The target was glutathione S-transferase TCHQD from Arabidopsis thaliana.

Target sequence: MQLYHHPYSIDSQRVRLALEEKGIDYTSYHVNPITGKHMDPSFFRMNPNAKLPVFRNGSHIILDTIEIIEYLERIAEVSSGIEDATFNREVVEWMRKIREWESKLFTLAHIPDNRRLYVSKFLRMVVIARMAESPDLASAYHRKLREAYDTEDKLKDPGALRRSKDHLLRLLDEVETKLEGTTYLAGNEFSMADVMLIPVLARLSLLDLEEEYISSRKNLAEYWALVRRRPSYKKVIGRYFNGWRKYATLVKTWMFVRVRSLLRKY

Starting nanobody, numbered sequentially along the chain: QVQLQESGGGLVQPGGSLRLSCAASGFTFSSYAMSWVRQAPGEGREWVSSISGSGGSTYYADSVKGRFTIARDNVKNTLYLLMDSLKSDDTAVYYCARDYRYSGYYDSYFDYWGQGTQVTVSS

Predicted structure:
Amino acid sequence: MQLYHHPYSIDSQRVRLALEEKGIDYTSYHVNPITGKHMDPSFFRMNPNAKLPVFRNGSHIILDTIEIIEYLERIAEVSSGIEDATFNREVVEWMRKIREWESKLFTLAHIPDNRRLYVSKFLRMVVIARMAESPDLASAYHRKLREAYDTEDKLKDPGALRRSKDHLLRLLDEVETKLEGTTYLAGNEFSMADVMLIPVLARLSLLDLEEEYISSRKNLAEYWALVRRRPSYKKVIGRYFNGWRKYATLVKTWMFVRVRSLLRKY
Amino acid sequence: QVQLQESGGGLVQPGGSLRLSCAASGFTFSSYAMSWVRQAPGEGREWVSSISGSGGSTYYADSVKGRFTIARDNVKNTLYLLMDSLKSDDTAVYYCARDYRYSGYYDSYFDYWGQGTQVTVSS
């Protein structure tokens, strides 16, 4: 089993948490989307949406995060010899609800405009170069270019940003209420609903927003403290929240983008 | 309220073709896997085909593999079943079913069903 991901991608963290909690072995391949490596033709042919993560088991390629998690659930059920006709509906409903929040727009809105715009221009130039190099993929690269412009338009729209924030607040209020009665999101046992939520909370921590979104909610704050003690969290997320590791990743990525722009090697 | 309405059934000769449609409303269509299930007279329900929420993954029963094609249009909220090389044992009521999951790996997880459309293969 192979996973193409980045350690700071929310959806990558979701799939890695699921793999670790289930004790499933996999081969990890890091793909940094800020450097444009996810747009390389060989990777793009496997993943025409150029999104992370990409899960592979032999010839079976799965691109959707929830589809990957449900596949991993099925593998765990077959291995245990348990075939349950009643899949936990509350877990599935939580996973769907948490996915609906647009984390990309929210994250980009908290990055300084000059840095964000510089990287955005670099990535558009990478896509344009790939279109010229690989005519058979041109329509798919063109779609990615259009998506990049659509995202920039949304970042200029105060209404879109406000709706994303309001959506997150409603989601966290629902989570806060649920956690009054249960240890974890879908009950007193850890589930794939928690796997979907934890990277959202980790993103808020990464953006220095814990006080506003997490600490203000008593039950959510207790939950956040609890889940950070899990071995899966420490391996998948906690390891990469070391300030030195964050700083080194930022410097390496920025230098790569800067050098490639100066050399016109997109 | 969730609604599923099948159409496109009818009488065809062996070797013929039909396209079934299922119009979906009352839910976010693209967030759910969808399936076709059939029931021949006097028999139990038989899973035919499933498609994931995005349409990226499709699954077929061995009895229809290579002859039937499942598809979805998430803009029109419509599920399709293209049936080619029809045989007399394909005669059944065909139901559109919503899976409460996204991936559609198991046919026992259906929470909503349509009314069904009759397909009859006879010379």
């Amino acid at each position: 089993m192979q996973l193409y991901h980045h350690p700071y991608s929310i959806d990558s963290q979701r799939v890695r948490l699921a793999l670790e909690e289930k004790g499933i072995d996999y081969t990890s391949y890091h793909v940094n989307p800020i450097t444009g490596k996810h747009m390389d033709p060989s990777f793009f042919r496997m993943n025409p949406n150029a999104k992370l993560p990409v899960f592979r088991n032999g010839s079976h390629i799965i691109l959707d995060t929830i589809e990957i998690i449900e596949y991993l659930e099925r593998i765990a059920e077959v291995s245990s010899g348990i075939e349950d006709a009643t899949f936990n509906r509350e877990v599935v409903e939580w996973m769907r609800k948490i996915r609906e929040w647009e984390s990309k727009l929210f994250t980009l809105a908290h990055i300084p405009d000059n840095r964000r715009l510089y990287v955005s221009k670099f990535l558009r130039m990478v896509v344009i170069a790939r279109m010229a190099e690989s005519p058979d993929l041109a329509s798919a690269y063109h779609r990615k270019l259009r998506e990049a412009y659509d995202t920039e338009d949304k970042l200029k729209d105060p209404g879109a940003l406000r709706r994303s924030k309001d959506h997150l607040l409603r989601l966290l209020d629902e989570v806060e209420t649920k956690l009054e009665g249960t240890t974890y999101l879908a009950g007193n046992e850890f589930s794939m609903a928690d796997v979907m939520l934890i990277p959202v909370l980790a993103r808020l921590s990464l953006l220095d927003l814990e006080e506003e979104y997490i600490s203000s909610r008593k039950n959510l704050a207790e939950y956040w403290a609890l889940v950070r003690r899990r071995p899966s969290y420490k391996k998948v997320i906690g390891r990469y929240f070391n300030g030195w590791r964050k700083y080194a990743t930022l410097v390496k990525t920025w230098m790569f983008v800067r050098v490639r722009s100066l050399l016109r090697k997109y | 309220q969730v609604q599923l309405q099948e159409s496109g059934g009818g009488l065809v000769q062996p070797g013929g073709s039909l396209r079934l449609s299922c119009a979906a409303s009352g839910f976010t269509f693209s967030s759910y896997a969808m399936s076709w299930v059939r029931q021949a007279p006097g028999e139990g329900r038989e899973w035919v085909s499933s498609i994931s929420g995005s349409g990226g993954s499709t699954y077929y029963a061995d009895s229809v593999k290579g002859r039937f094609t499942i598809a979805r249009d998430n803009v029109k909220n419509t599920l399709y079943l293209l049936m080619d090389s029809l045989k007399s044992d394909d005669t059944a009521v065909y139901y559109c079913a919503r899976d409460y999951r996204y991936s559609g790996y198991y046919d026992s997880y259906f929470d909503y069903w349509g009314q069904g459309t009759q397909v009859t293969v006879s010379s």

Every structure and outcome here was a computed prediction, and none was measured at the bench.

## Variant 1: positions 31, 105 and 108

Ser31Arg, Tyr105Ser and Ser108Glu were together predicted to destabilize the complex severely, so the starting nanobody remained the baseline, the best design so far. Originally, Ser31 in CDR1 lay against target Arg96 and formed a backbone hydrogen bond to it, while Tyr105 in CDR3 rested on target Arg74. Binder Ser108 had no consistent partner. The variant could not be placed reliably, leaving repulsion between arginines and loss of aromatic packing as possibilities only.

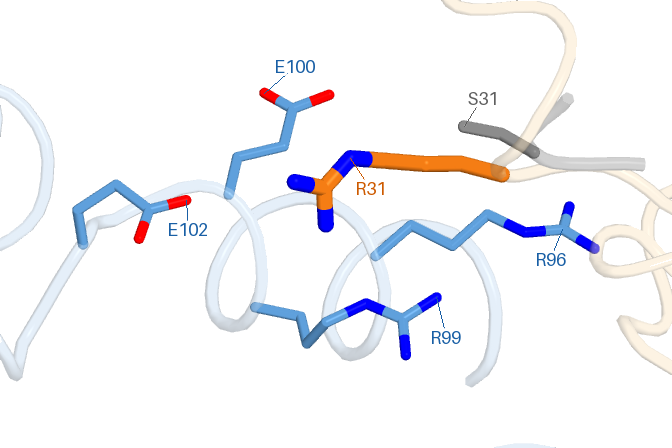
Ser31Arg, with the old side chain in gray, the new one in orange, and target Arg96, Arg99, Glu100 and Glu102 in blue. These views use one predicted model apiece and draw its polar contacts as dashes; the text goes by what most predictions agree on, which may be fewer bonds.

## Variant 2: positions 105, 108 and 109

With Tyr105Ser, Ser108Glu and Tyr109Trp, computed binding fell sharply. Binder Tyr109 had packed against target Phe87, but no dependable arrangement emerged to show whether a larger ring could do likewise. The two substitutions shared with the first variant became suspects, although neither had been isolated.

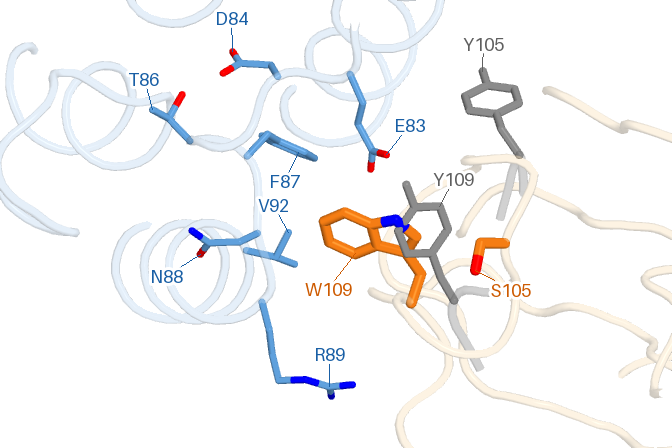
Tyr109Trp and Tyr105Ser, with target residues including Phe87, Asn88 and Arg89.

## Variant 3: positions 102, 105 and 108

The predicted effect of Tyr102Trp, Tyr105Ser and Ser108Glu was strongly negative. In the baseline, Tyr102 of CDR3 sat among target Asp64, Ile66, Glu67 and Arg99. Tryptophan might have crowded that site, but the new geometry was uncertain, and the recurring pair of substitutions could equally have caused the loss.

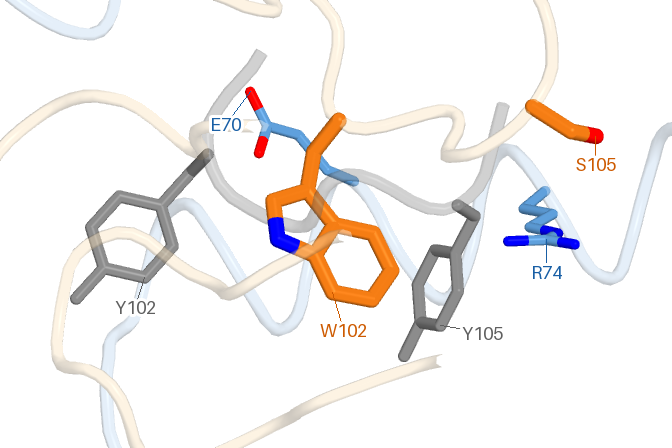
Tyr102Trp and Tyr105Ser with target Glu70 and Arg74, the old binder overlaid on the new pose.

## Variant 4: positions 53, 107 and 108

Gly53Ser, Asp107Lys and Ser108Pro were predicted to stabilize the complex, and all three entered the baseline. None of the replaced residues had touched the target consistently. In CDR2, Ser53 now hydrogen-bonded to target Glu67 through both backbone and side chain, and neighbouring Ser54 added a backbone bond. Hydroxyls and backbone amides suit a carboxylate, so this cluster plausibly helped, though its share was not isolated. Binder Lys107 only grazed target Asp84, and Pro108 found no partner.

Elsewhere, binder Ser57 lost its bond to target Glu67. Binder Tyr102 traded packing on target Asp64 and Glu67 for packing on Glu70 and a hydrogen bond to Arg96.

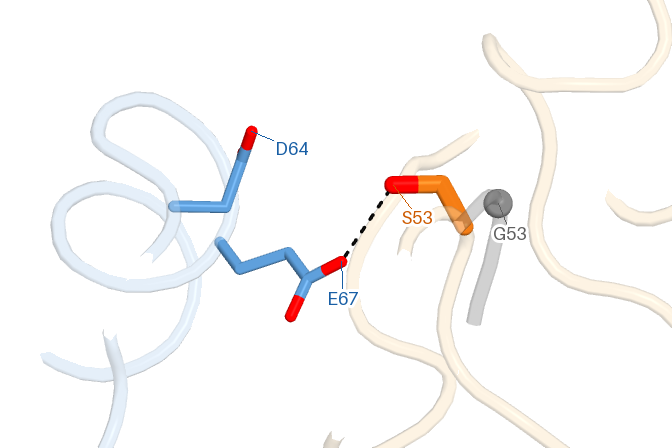
Gly53Ser with target Asp64 and Glu67.

## Variant 5: positions 57, 103 and 105

Ser57Thr, Ser103Thr and Tyr105Ser sent computed binding far below the new baseline. Binder Ser57 had merely brushed target His60, whereas binder Ser103 had packed on target Glu67 and held Glu70 through backbone and side-chain hydrogen bonds. Binder Tyr105 had covered target Tyr71 and Arg74. An extra methyl at 103 or the missing ring at 105 could have been disruptive, but the model was too uncertain to distinguish them.

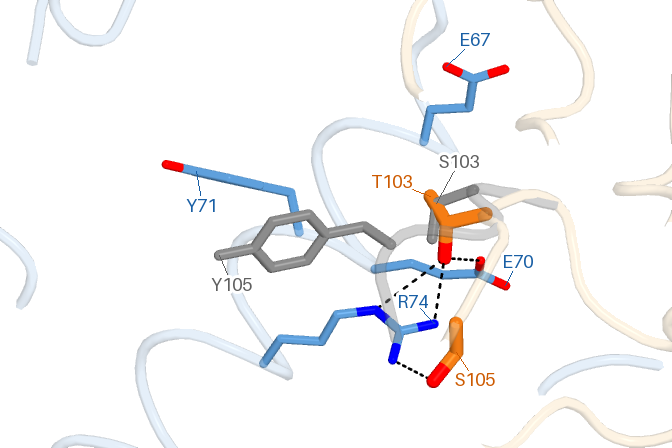
Ser103Thr and Tyr105Ser with target Glu67, Glu70, Tyr71 and Arg74.

## Variant 6: positions 102 and 105

Pairing Tyr102Trp with Tyr105Ser was predicted to destabilize the complex greatly. The pair altered both the ring lying against target Ile66, Glu70 and Arg96 and the ring against target Tyr71 and Arg74, and no trustworthy placement survived. Ser108Glu was therefore unnecessary for such a collapse. Every large loss so far had included Tyr105Ser, suggesting, without proving, that serine was too small there.

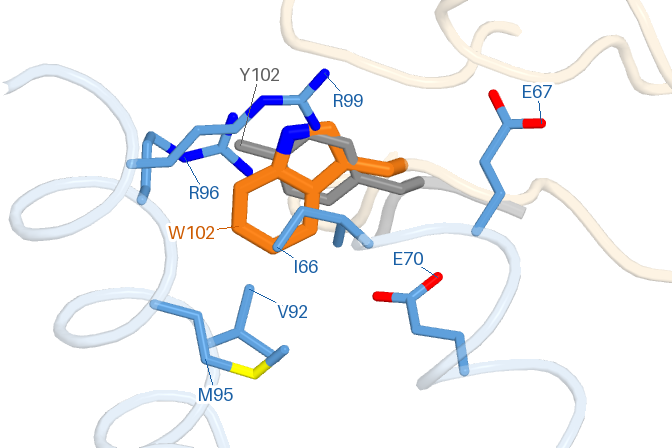
Tyr102Trp with target residues including Ile66, Glu70, Val92 and Arg96.

## Variant 7: position 112

Tyr112Ser alone had a strongly negative predicted effect. Tyr112, at the end of CDR3, had made no persistent target contact, yet without it the nanobody could not be positioned with confidence. The contacts did not explain this, although the ring may have supported the loop's shape.

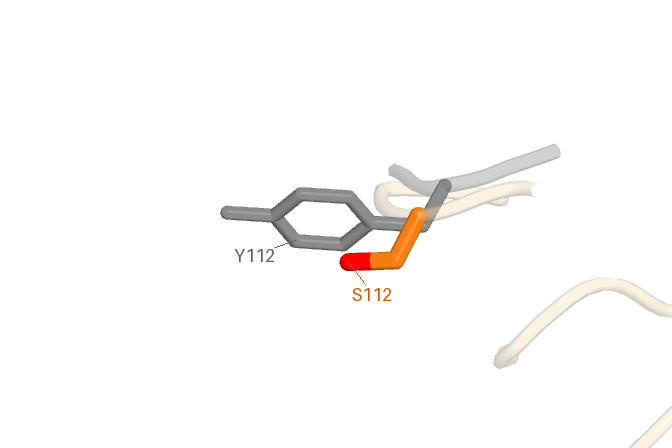
Tyr112Ser, with no target residue near enough to draw.

## Variant 8: position 31

Computed binding went down with Ser31Glu. The glutamate kept the backbone hydrogen bond to target Arg96 and gained a salt bridge to target Arg99, but lost serine's packing on Arg96. Binder Tyr100 left target Val92 and bonded to the backbone of target Phe87, while binder Tyr102 exchanged its bond to target Arg96 for packing on Arg99. Binder Arg98 also approached the like-charged target Arg89. These shifts apparently cost more than the new salt bridge supplied.

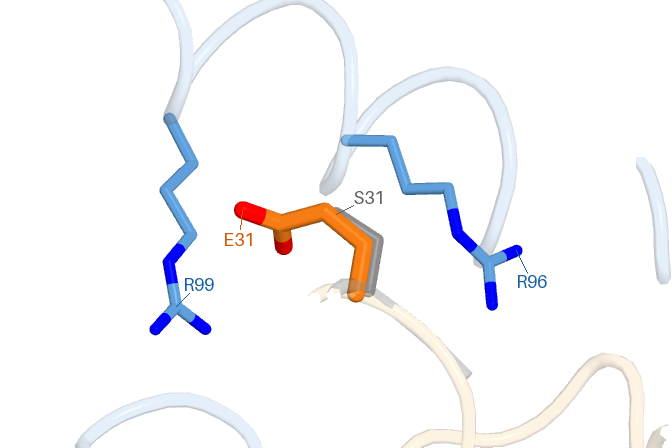
Ser31Glu with target Arg96 and Arg99.

## Variant 9: positions 35, 105 and 112

Ser35Asn, Tyr105Trp and Tyr112Ser left computed binding essentially unchanged, and the baseline stood. Binder Trp105 retained packing on target Arg74 but not Tyr71, and positions 35 and 112 had no regular partners before or after. Binder Ser103 replaced Tyr102 in packing on target Glu70, while binder Tyr106 lost target Arg74. Since Tyr112Ser alone had been so damaging, one or both of its companions seemed to compensate.

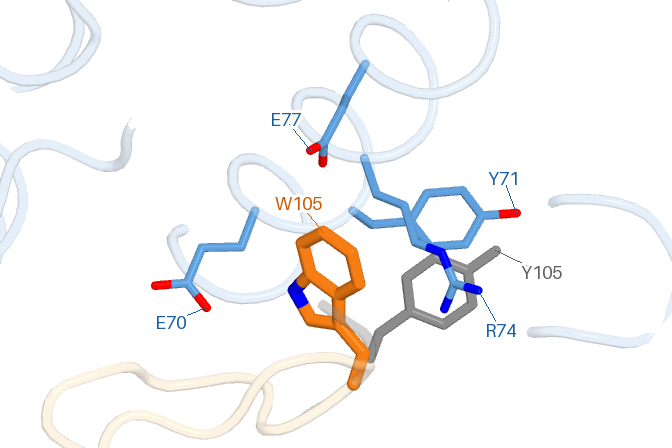
Tyr105Trp with target Glu70, Tyr71, Arg74 and Glu77.

## Variant 10: position 105

On its own, Tyr105Trp was predicted to stabilize the complex, and it was carried forward. Tryptophan lay against target Tyr71 and Arg74, as tyrosine had, and its broader ring probably covered them more fully. Binder Ser103 gained packing on target Glu70, while binder Tyr102 lost that packing and its hydrogen bond to target Arg96. By comparison, the other two substitutions in variant 9 had together cancelled this benefit.

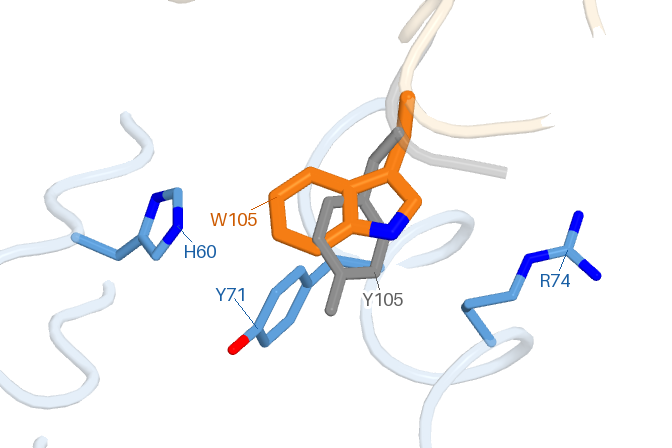
Tyr105Trp with target His60, Tyr71 and Arg74.

## Variant 11: positions 100 and 105

Tyr100Trp with the reversion Trp105Tyr lowered computed binding steeply. Binder Trp100 preserved tyrosine's packing on target Arg89 and Val92 and its backbone bond to Arg96, and also reached Asn88. The restored Tyr105 packed on and hydrogen-bonded to target Arg74 but missed Tyr71. Binder Tyr106 abandoned target Arg74 for hydrogen bonds to Asp84 and the Glu83 backbone. Undoing the previous gain likely contributed, and the altered contacts hinted that CDR3 had shifted unfavorably.

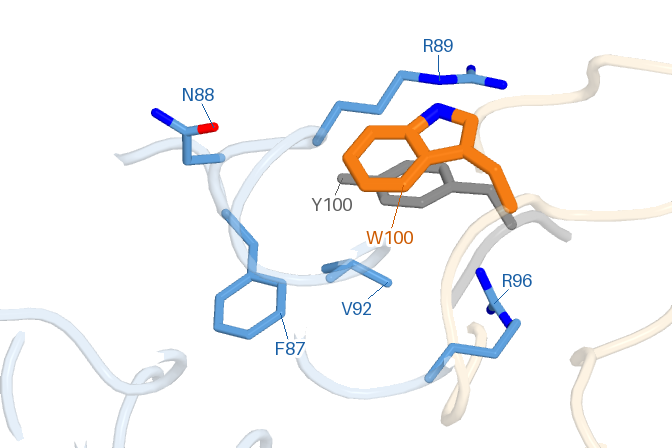
Tyr100Trp with target Phe87, Asn88, Arg89, Val92 and Arg96.

## Variant 12: position 32

Tyr32Glu was predicted to destabilize the complex severely. Tyr32 of CDR1 had leaned on target Arg96, and its replacement left no credible binding geometry. Although glutamate complements arginine in charge, it lacks the broad face that an aromatic ring offers the guanidinium group. Packing here seemed to matter more than charge, as at binder position 31.

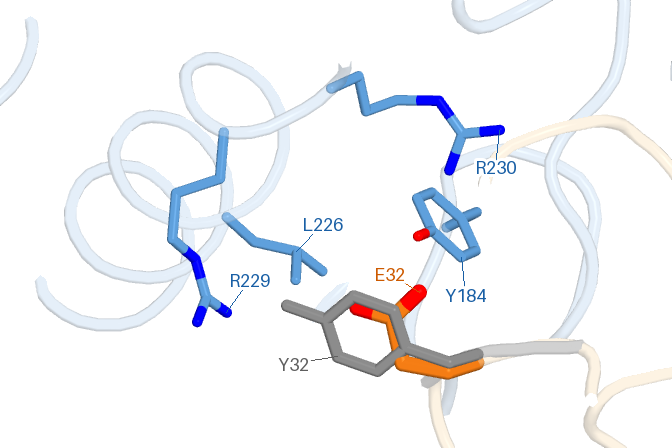
Tyr32Glu with target Tyr184, Leu226, Arg229 and Arg230, the old binder superimposed on the new pose.

## Variant 13: position 112

Tyr112Ser, now on the baseline containing Trp105, had a negative predicted effect. Neither side chain engaged the target steadily, but other contacts changed. Binder Asp111 lost its salt bridge to target Arg89, and binder Tyr102 and Ser103 lost packing on target Val92 and Glu70, respectively. New hydrogen bonds from binder Tyr100 to target Glu93 and Arg96 evidently fell short of compensating. This fitted an indirect influence on loop shape.

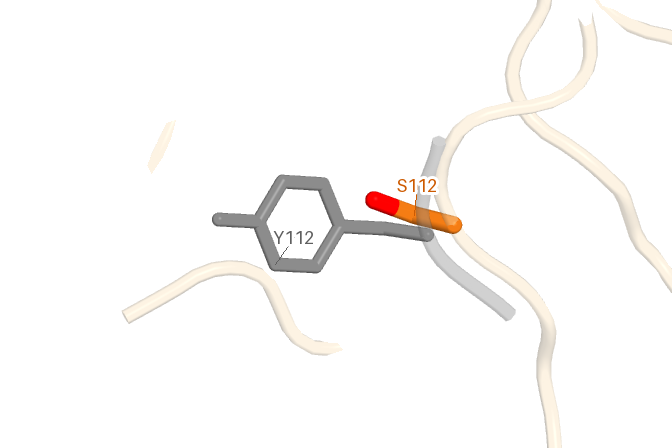
Tyr112Ser, with no target residue within drawing range.

## Variant 14: positions 57, 100 and 106

Combining Ser57Thr, Tyr100Trp and Tyr106Trp brought a large drop in computed binding. Binder Ser57 had lacked a stable partner, while Tyr100 had rested on target Arg89 and Val92, and binder Tyr106 on target Arg74. Three tryptophans, counting Trp105, may have overcrowded CDR3, but the placement was too doubtful to blame any one substitution.

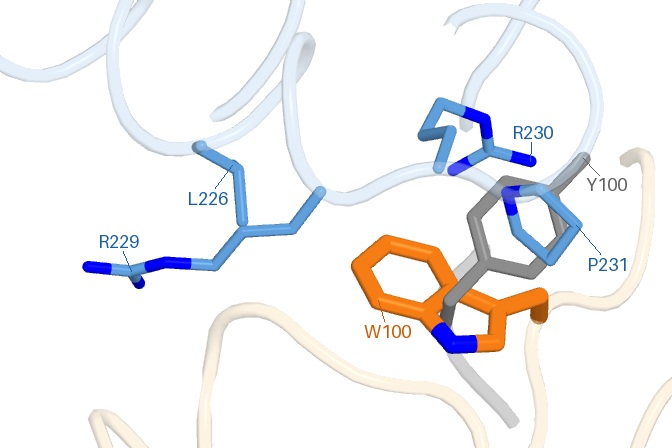
Tyr100Trp with target Leu226, Arg229, Arg230 and Pro231, the old binder overlaid on the new pose.

## Variant 15: positions 57 and 105

The predicted effect of Ser57Asn with Trp105Tyr was slightly negative, and neither was kept. Unlike serine, binder Asn57 reached target His60 and hydrogen-bonded to the backbone of Ile61, on a target strand. Binder Tyr105 still met target Tyr71 and Arg74. Because tyrosine had been plainly less favorable than tryptophan in this background, the strand contacts may have recovered part of the cost.

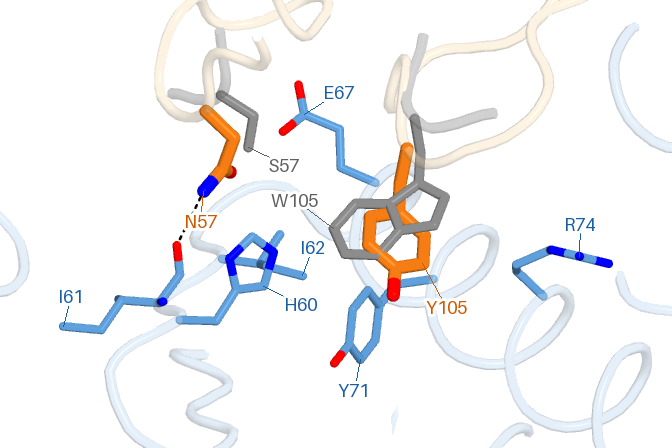
Trp105Tyr and Ser57Asn with target residues including His60, Ile61, Tyr71 and Arg74.

## Variant 16: positions 100, 105 and 109

With Tyr100Trp, Trp105Tyr and Tyr109Glu, computed binding went up, giving a new baseline. Binder Tyr109 had scarcely reached target Ala85, whereas Glu109 formed a salt bridge with target Arg89. Binder Trp100 again added target Asn88 to its packing partners, while Tyr105 had no lasting contact. Binder Arg101 settled against target Glu70, and binder Lys107 paired with target Glu77.

Only Tyr109Glu separated this design from variant 11, so in this background it turned a large predicted loss into a gain. Its salt bridge may have anchored the loop in a position that suited Trp100.

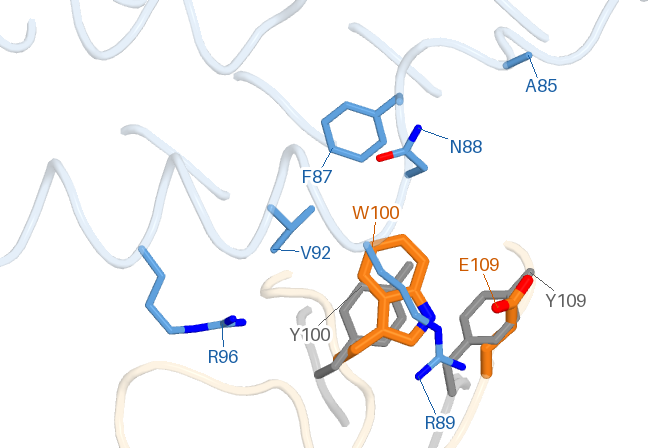
Tyr100Trp and Tyr109Glu with target residues including Ala85, Asn88, Arg89 and Val92.

## Variant 17: positions 35, 57, 104, 106 and 112

Ser35Asn, Ser57His, Gly104Asn, Tyr106Trp and Tyr112Ser were jointly predicted to stabilize the complex, and all were kept. Where serine had skimmed target His60, binder His57 packed on target His60 and Ile62 and bonded to the Ile61 backbone. Binder Tyr106 had lain on target Arg74 and Glu77; the larger tryptophan spanned target Glu70, Glu73, Arg74 and Phe87 and hydrogen-bonded to Glu77. Binder Tyr105 engaged target His60 and Arg74, although binder Lys107 lost its salt bridge.

Binder positions 35, 104 and 112 remained without steady contacts. The wider aromatic packing was a plausible source of the gain, but no substitution was isolated.

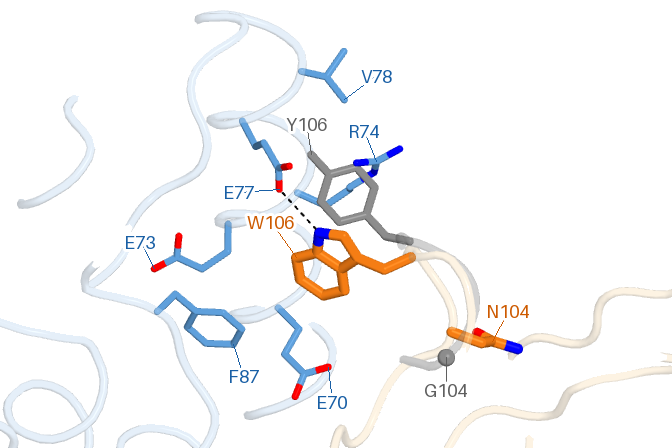
Tyr106Trp and Gly104Asn with target residues including Glu70, Glu73, Arg74, Glu77 and Phe87.

## What the predictions favored

Variant 17 was the best design overall, with computed binding far above that of the starting nanobody.

Final sequence: QVQLQESGGGLVQPGGSLRLSCAASGFTFSSYAMNWVRQAPGEGREWVSSISSSGGHTYYADSVKGRFTIARDNVKNTLYLLMDSLKSDDTAVYYCARDWRYSNYWKPEFDSWGQGTQVTVSS

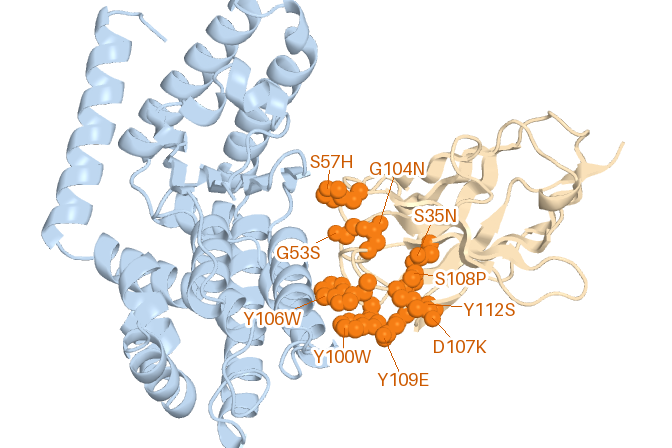
The whole final complex, with the target in pale blue, the binder in pale orange and side chains that differ from the start as orange spheres.

The predictions favored aromatic side chains laid across the target's helices, particularly their arginines. Binder Tyr32 and Tyr102 covered target Arg96, binder Trp100 met target Arg89 and Val92, and binder Tyr105 and Trp106 shared target Arg74. Which ring worked best depended on its neighbours: Trp100 appeared in improved designs only alongside Glu109, whose salt bridge to target Arg89 was seen in variant 16.

The target's acidic side chains suited small hydrogen-bond donors, with binder Ser52, Ser53 and Ser54 around target Glu67 and binder Ser103 on target Glu70. At binder position 57, histidine or asparagine could reach the target strand's backbone.

In the binder, the predictions argued against glutamate at 31 or 32, despite the nearby positive charges, and against combinations containing Tyr105Ser. They also disfavored removing Tyr112 on its own, as serine there was tolerated only in combinations that included Ser35Asn and a new tryptophan at 105 or 106.